Interviewer: What is the target, and where does the binder sit?

Designer: The target is a bacterial chorismate mutase. The binder, an antibody Fv, is modelled against a loop and neighbouring helices that mix charged and nonpolar side chains. Every structure and outcome here is a computed prediction, not an assay measurement.

Interviewer: These are the starting sequences, numbered sequentially along each chain rather than by an antibody scheme.

Target: MTEENPLLALRDKISALDEKLLALLAERRGLAVEVGKAKLASHRPVRDIDRERDLLERLMTIGKRHNLDAHYITRLFQLIIEDSVLTSKPCCSSI

Starting antibody: VH: QVQLLESGAELARPGASVKLSCKASGYTFTEYSIQWVRQRPGQGLEWIGAINPYDGDTRYSQKFKGKATLTADTSSSTASMQLSSLASEDSAVYYCARIYFEKDYWGQGTSVTVSS VL: DIQMTQSPSSLSASLGGKVTITCKANQDILVFVAWYQHKPGKGPRLLIYYASILQSGISSRFSGSGSGRDYSFSISNLEPEDAATYYCLQLFKRHLTFGGGTKLEIK

Structure prediction before any mutation:
Amino acid sequence: MTEENPLLALRDKISALDEKLLALLAERRGLAVEVGKAKLASHRPVRDIDRERDLLERLMTIGKRHNLDAHYITRLFQLIIEDSVLTSKPCCSSI
Amino acid sequence: QVQLLESGAELARPGASVKLSCKASGYTFTEYSIQWVRQRPGQGLEWIGAINPYDGDTRYSQKFKGKATLTADTSSSTASMQLSSLASEDSAVYYCARIYFEKDYWGQGTSVTVSS
Amino acid sequence: DIQMTQSPSSLSASLGGKVTITCKANQDILVFVAWYQHKPGKGPRLLIYYASILQSGISSRFSGSGSGRDYSFSISNLEPEDAATYYCLQLFKRHLTFGGGTKLEIK
Repeated sequence: MTEENPLLALRDKISALDEKLLALLAERRGLAVEVGKAKLASHRPVRDIDRERDLLERLMTIGKRHNLDAHYITRLFQLIIEDSVLTSKPCCSSI
Repeated sequence: QVQLLESGAELARPGASVKLSCKASGYTFTEYSIQWVRQRPGQGLEWIGAINPYDGDTRYSQKFKGKATLTADTSSSTASMQLSSLASEDSAVYYCARIYFEKDYWGQGTSVTVSS
Repeated sequence: DIQMTQSPSSLSASLGGKVTITCKANQDILVFVAWYQHKPGKGPRLLIYYASILQSGISSRFSGSGSGRDYSFSISNLEPEDAATYYCLQLFKRHLTFGGGTKLEIK
């Protein structure tokens, strides 16, 4: 019986979560593009490091509630935020 | 490449004011706050305050409230710090810096000497 | 303002050795800590950010760790150019605070 092999069941659950994770990251990236368009239309800077710091502080607090290591959250969201900044900058220099 | 070029050395009398400048280049000036840091002779680094050049928002260390006034001019990409009511303890090297974790850049430092 | 207590204030060590410097915050600062090297006549140089991440171009002989209120910084295989003053910096809540500094001498 498959329910007597907990390793296969756990691997299936992890795979399902990984698909949801990628979908959420893609949705987040799409919102970053829309934020970039709004900033361009209002002549705001693409990057606002004071707000990024506020975001990181909030994310670290949320992570602590979920027993996620602060170093893990920092490394993860450094990648996500840098991607969002790059994605929100249209390709307009050298072209 | 990112550069922060600070103004030249200042010699001032007690009770005077001086204005130090920090000209930024190589990046979008309004995206990053400018930090100000001092080092008195034989002492450690002290944070003075910061300014967000986009909206002019300022933050000060409690020690420097009333002593330092931070401004930014987006048309010239220049942050400035005015030090008022100078005393001998204000003699120091003053740095401007862009401090955002790995995106870290410092000016060369400006020496201020207050002597009677 | 958040306070950072850095220890020791000075340190002397031999070439090839290892030293450890600590900083303690008066509240949880969620790994918002950087470590700097400062030599006379030069601006401060960033070594470590987010308490443990090595800056690009910095030797892996430098390392950092810690969480909450307690942070550590270490230099292994000491070289003559490591003689400098080292500072922790907290960057939590938009107000920055340096530790008091540690002057490292290489004997």

Each step mutates the best design so far, the template. The first is heavy-chain R59N, in CDR-H2, where the arginine has no consistent contact with the target. Is it predicted to be an improvement?

Designer: No, a large step backward, so the arginine stays. The variant cannot be placed on the target with any confidence, and the starting contacts don't explain why.

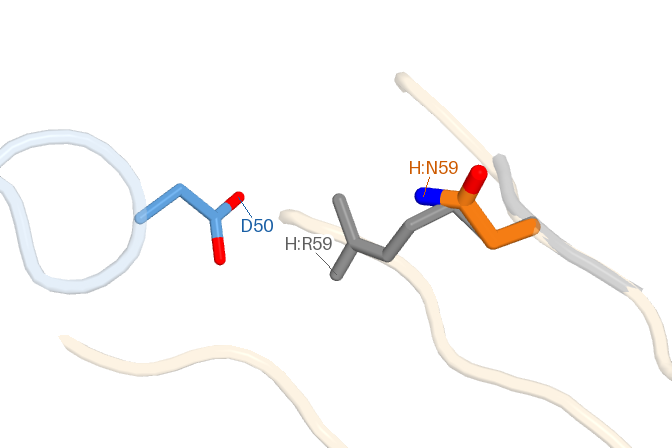
Heavy-chain R59N near target D50, with the old side chain gray, the new one orange and the target's residues blue. Only one of the repeated predictions is pictured each time, with dashes for its possible hydrogen bonds; the description keeps to bonds found in a majority of the models.

Interviewer: Light-chain L30, in CDR-L1, rests against target M60. Does L30F help or hurt predicted binding?

Designer: It helps, and becomes the template. Phenylalanine keeps target M60 and also reaches K64 and A70, so the larger ring probably covers more of this largely nonpolar patch. Nearby, light-chain F32 trades target E57 for T74.

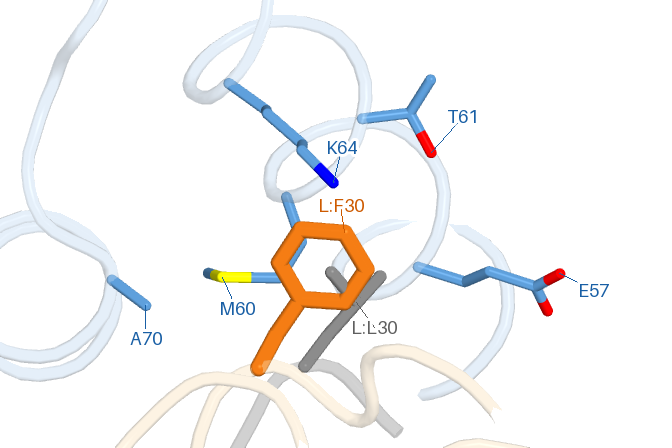
Light-chain L30F with target E57, M60, T61, K64 and A70.

Interviewer: Light-chain K93, in CDR-L3, forms a salt bridge with target E57 and a backbone hydrogen bond to target R53. Is K93R expected to be a better binder?

Designer: No, they're on par, and the template stands. Arginine replaces those interactions with a backbone hydrogen bond to target E57. Contacts elsewhere come and go, perhaps balancing out.

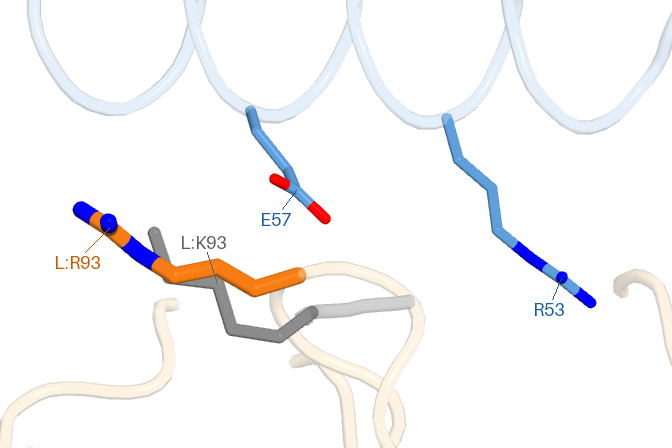
Light-chain K93R with target R53 and E57.

Interviewer: Heavy-chain Y32, in CDR-H1, lies against target R47 and I49. Is Y32W a predicted improvement?

Designer: No, roughly equal, so tyrosine stays. Tryptophan holds on to target I49 but loses R47, and its extra bulk seems to buy nothing.

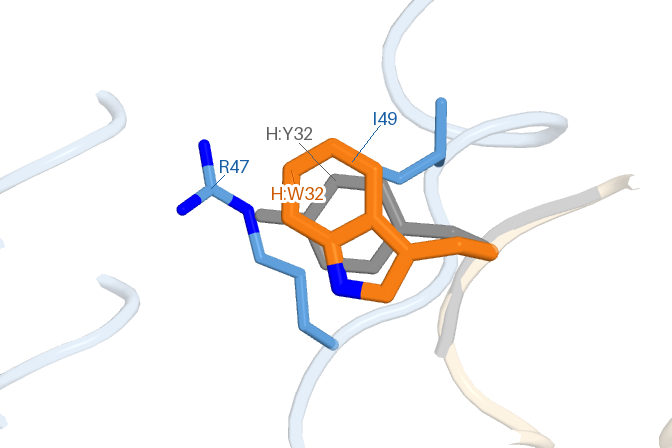
Heavy-chain Y32W with target R47 and I49.

Interviewer: Now heavy-chain Y54M and E102H come with light-chain F30Y. The CDR-H2 tyrosine touches target R44 and P45, the CDR-H3 glutamate sits near the like-charged target E82, and the phenylalanine covers target M60, K64 and A70. Does the set help or hurt?

Designer: It hurts predicted binding and is dropped. Methionine meets target P45 and D48, histidine only grazes target Q78, and the new tyrosine keeps target M60 and K64 without A70. Lost packing may outweigh any relief of charge repulsion, but no single mutation can be blamed.

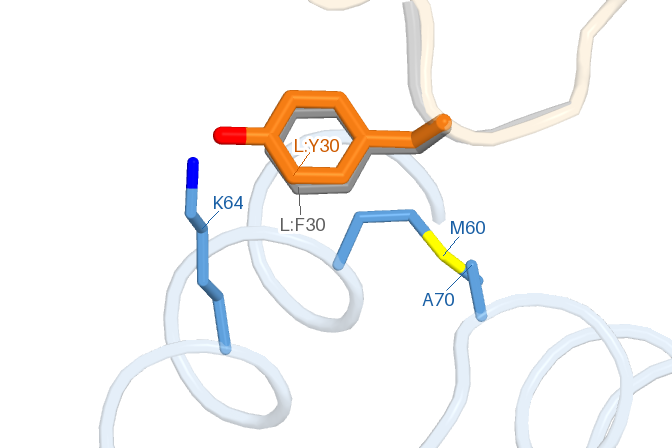
Light-chain F30Y with target M60, K64 and A70.

Interviewer: Light-chain F32, in CDR-L1, nestles against target L56, M60 and T74. Does F32Q make a better binder?

Designer: No, a poorer one in the prediction, so phenylalanine stays. Glutamine hydrogen-bonds to target T74 but gives up L56 and M60. A polar amide is probably a poor substitute for a ring on that hydrophobic surface.

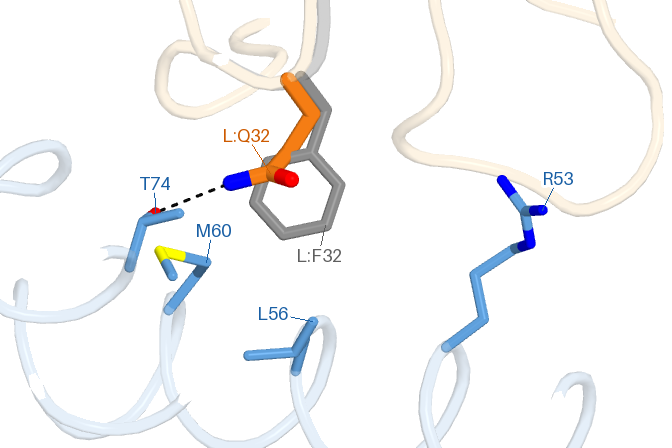
Light-chain F32Q with target R53, L56, M60 and T74.

Interviewer: Next are heavy-chain K103Y, in CDR-H3, and light-chain L91E and K93R, in CDR-L3. The heavy-chain lysine pairs with target E82 but lies near the positive target R47. Both light-chain residues make backbone hydrogen bonds to target R53, and that lysine also pairs with target E57. Is the combination predicted to improve on the template?

Designer: Yes, it's an improvement, and all three carry forward. Tyrosine lies against target E82 and hydrogen-bonds to it, glutamate adds a salt bridge to target R53, and arginine just brushes target E57. Less repulsion near target R47 and the new charge pair are plausible reasons, though this step cannot separate them.

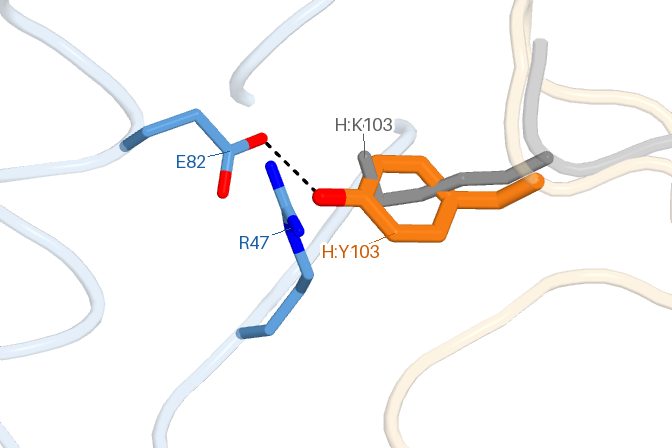
Heavy-chain K103Y with target R47 and E82.

Interviewer: Light-chain R94, in CDR-L3, leans on target D50 and forms a salt bridge with target D54. Say whether R94A helps or hurts predicted binding.

Designer: It hurts, so arginine stays. Alanine loses both partners and hardly reaches target E57. This acidic patch appears to favor a long, positive side chain.

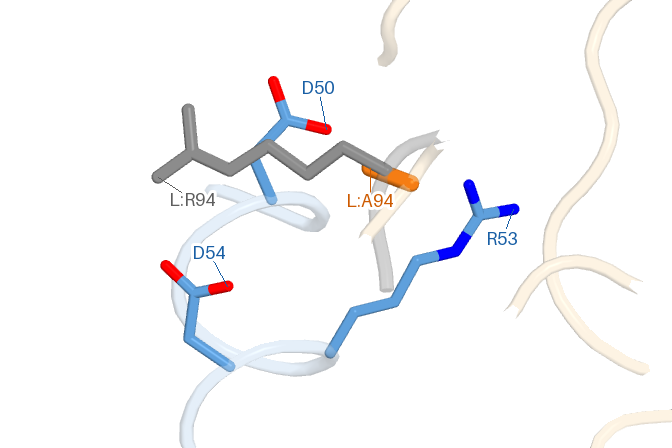
Light-chain R94A with target D50, R53 and D54.

Interviewer: Consider heavy-chain Y100F with light-chain F30I and S52Q. The CDR-H3 tyrosine contacts target I49, E52 and R53, hydrogen-bonding to that glutamate. The phenylalanine touches target M60 and K64, and the CDR-L2 serine skims target H71. Is this version a better binder?

Designer: No, it's predicted to be poorer and is set aside. Heavy-chain F100 keeps the packing without the hydrogen bond, isoleucine loses target K64, and glutamine gains a hydrogen bond to target H71. Either loss could be responsible.

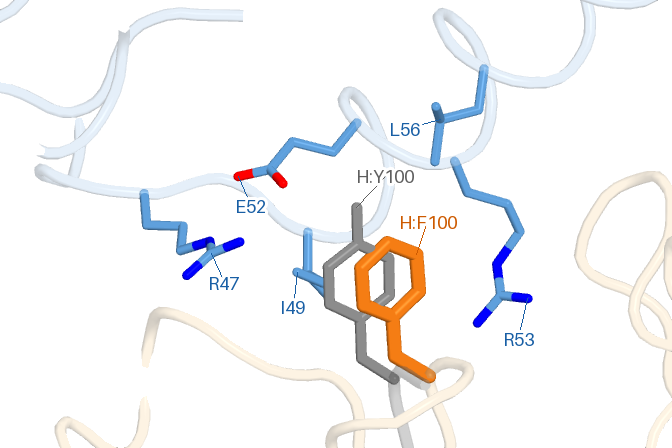
Heavy-chain Y100F with target R47, I49, E52, R53 and L56.

Interviewer: Heavy-chain Y32W returns on the current template, where tyrosine still touches target R47 and I49. Is it a predicted improvement here?

Designer: No, about equal, and it isn't kept. Tryptophan retains both partners this time, and heavy-chain E31 gains a hydrogen bond to the backbone of target V46. Either aromatic side chain seems adequate.

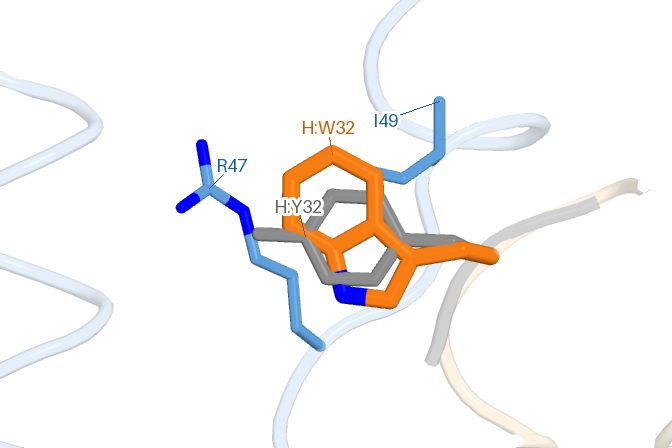
Heavy-chain Y32W with target R47 and I49.

Interviewer: Light-chain V31, in CDR-L1, sits against target A70 and H71. Does V31N help or hurt?

Designer: It hurts modelled binding, so valine stays. Asparagine exchanges that packing for a hydrogen bond to target H71. Despite gains elsewhere, light-chain D28 loses its salt bridge to target K64, and light-chain G66 its backbone bond to target H71. Valine may help seat the loop.

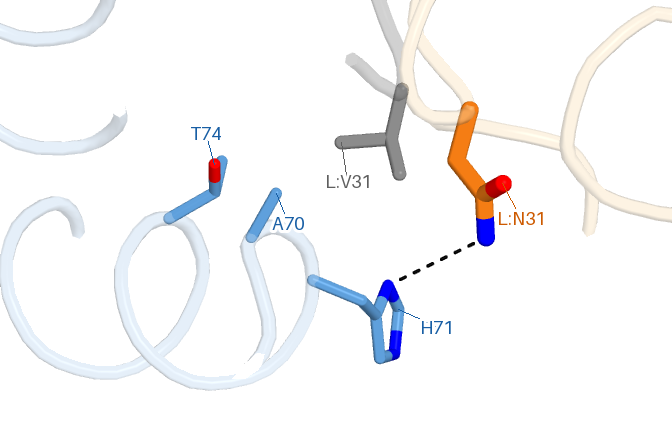
Light-chain V31N with target A70, H71 and T74.

Interviewer: Now light-chain I53R, in CDR-L2, comes with the light-chain reversions E91L and R93K. The isoleucine touches target R75, the glutamate pairs with target R53, and the arginine grazes target E57. Is this expected to bind better?

Designer: No, they're on par, so the template is unchanged. The new arginine hydrogen-bonds to target T74 and Q78 but puts positive charge beside target R75. The salt bridge to target R53 goes, while the one to target E57 returns. These effects may cancel.

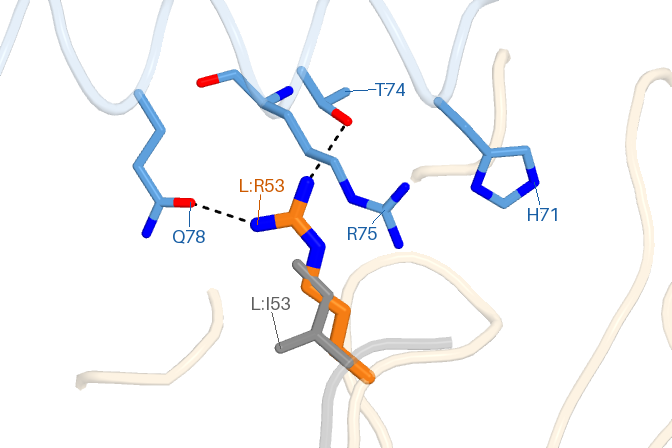
Light-chain I53R with target H71, T74, R75 and Q78.

Interviewer: Light-chain Y50, in CDR-L2, lies across target T74 and Q78. Is Y50N predicted to be an improvement?

Designer: Yes, and it becomes the template. Asparagine hydrogen-bonds to target Q78, suggesting that a small amide suits this polar spot. Changes elsewhere may contribute: heavy-chain N52 bonds to target D48, heavy-chain R59 pairs with target D50, and heavy-chain E102 no longer sits close to target E82.

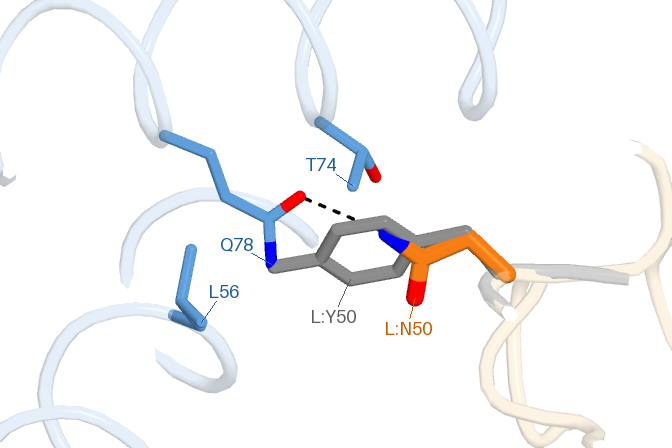
Light-chain Y50N with target L56, T74 and Q78.

Interviewer: Heavy-chain Y100 still fits against target I49, E52 and R53, with its hydrogen bond to that glutamate. Does Y100W help or hurt predicted binding?

Designer: It hurts badly and is discarded. Tryptophan keeps those neighbours and adds target L56, but the hydrogen bond disappears. Extra surface apparently cannot replace that bond, and the larger ring may fit less comfortably.

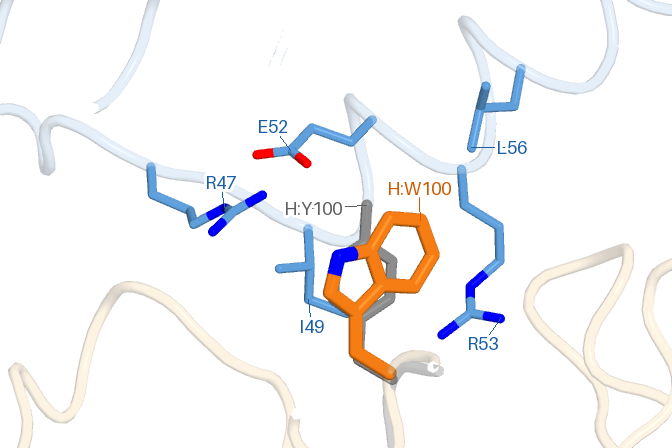
Heavy-chain Y100W with target R47, I49, E52, R53 and L56.

Interviewer: Take heavy-chain N52Y and R59Y with light-chain F92R. In CDR-H2, the asparagine hydrogen-bonds to target D48 and D50, and the arginine pairs with target D50. The CDR-L3 phenylalanine rests on target E57. Is this a better binder?

Designer: No, it's predicted to be far poorer, and the template holds. Light-chain R92 forms a salt bridge with target E57, but heavy-chain Y52 moves to target V46 and heavy-chain Y59 finds no lasting partner. The antibody shifts, rearranging its CDR-H1 contacts. Losing the polar network around target D50 is a likely cause, although the mutations aren't separated.

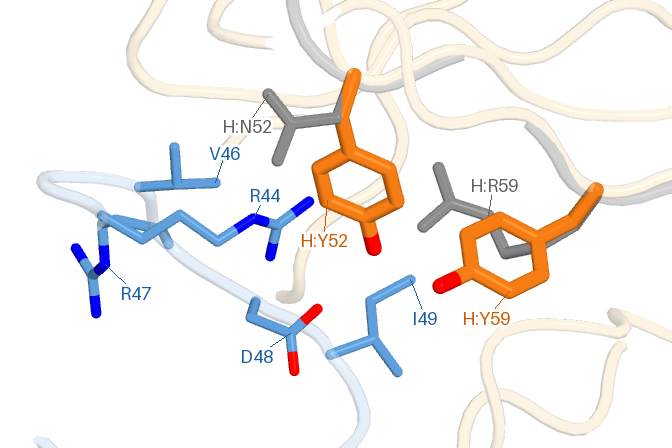
Heavy-chain N52Y and R59Y, with the old binder laid onto the new pose, beside target R44, V46, R47, D48 and I49.

Interviewer: What about heavy-chain Y100K, replacing the ring that contacts target I49, E52 and R53? Does it help or hurt?

Designer: It greatly hurts predicted binding, so tyrosine stays. Lysine still touches target I49 and R53, but misses E52 and brings like charge close to that arginine. Every replacement tried here loses the hydrogen bond to target E52, which suggests the tyrosine hydroxyl matters.

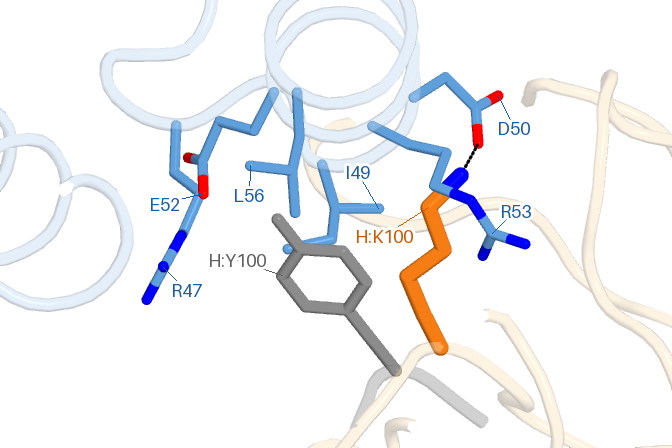
Heavy-chain Y100K with target I49, D50, E52 and R53.

Interviewer: Heavy-chain T30S and S33R, in CDR-H1, come with light-chain D28N, in CDR-L1. The threonine touches target P45, the serine hydrogen-bonds to target D50, and the aspartate pairs with target K64. Is the set a predicted improvement?

Designer: No, a step backward, and it isn't kept. The new serine and asparagine scarcely reach those partners. Arginine forms a salt bridge with target D50, but heavy-chain R59 loses its own, and hydrogen bonds to target D48 and I49 vanish. The bulky arginine may disturb that network, though the other losses could matter as much.

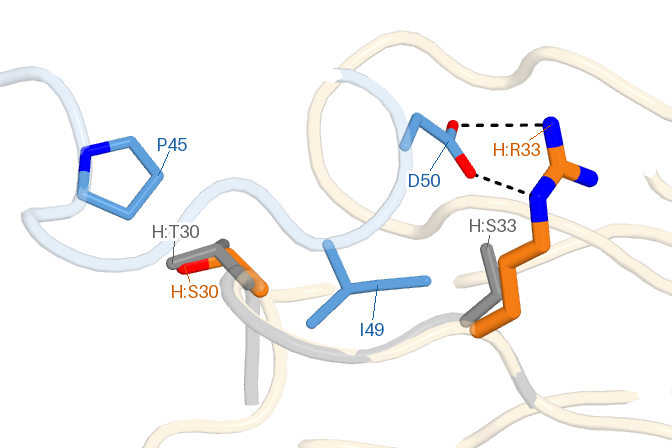
Heavy-chain S33R and T30S with target P45, I49 and D50.

Interviewer: Which design comes out best overall?

Designer: The one carrying heavy-chain K103Y and light-chain L30F, Y50N, L91E and K93R. It is predicted to bind far better than the start, and its interface is modelled with confidence.

Final antibody: VH: QVQLLESGAELARPGASVKLSCKASGYTFTEYSIQWVRQRPGQGLEWIGAINPYDGDTRYSQKFKGKATLTADTSSSTASMQLSSLASEDSAVYYCARIYFEYDYWGQGTSVTVSS VL: DIQMTQSPSSLSASLGGKVTITCKANQDIFVFVAWYQHKPGKGPRLLIYNASILQSGISSRFSGSGSGRDYSFSISNLEPEDAATYYCLQEFRRHLTFGGGTKLEIK

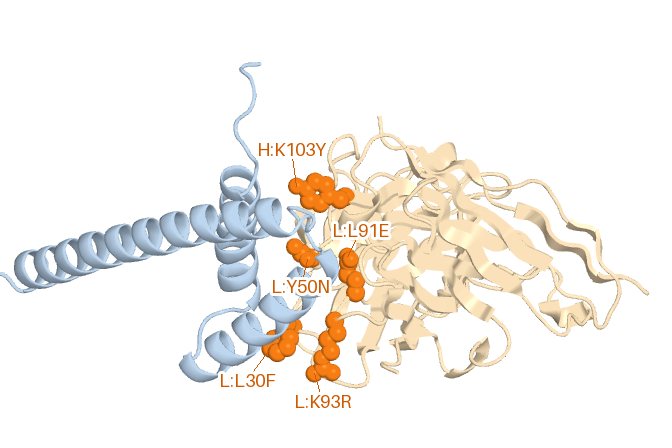
The whole final complex, with the target pale blue, the binder pale orange and the side chains that differ from the start as orange spheres.

Interviewer: So what does this target want from a binder?

Designer: The predictions favor hydrophobic cover over target M60, K64, A70 and T74, supplied by light-chain F30, V31 and F32. Beside target Q78, they prefer the small, polar light-chain N50.

Along the charged helix, they favor heavy-chain Y100 bonding to target E52 and light-chain R94 pairing with target D54. Heavy-chain S33, N52 and R59 form a polar network around target D48 and D50. Heavy-chain Y103 at target E82 and light-chain E91 at target R53 look useful, though their support comes from a combined step. Heavy-chain position 32 accepts tyrosine or tryptophan, and light-chain position 93 lysine or arginine.

The predictions argue against amides at light-chain positions 31 and 32, trimming light-chain R94, replacing heavy-chain Y100 or R59, and probably crowding target D50. A new hydrogen bond or salt bridge often fails to improve predicted binding when it displaces contacts that already fit.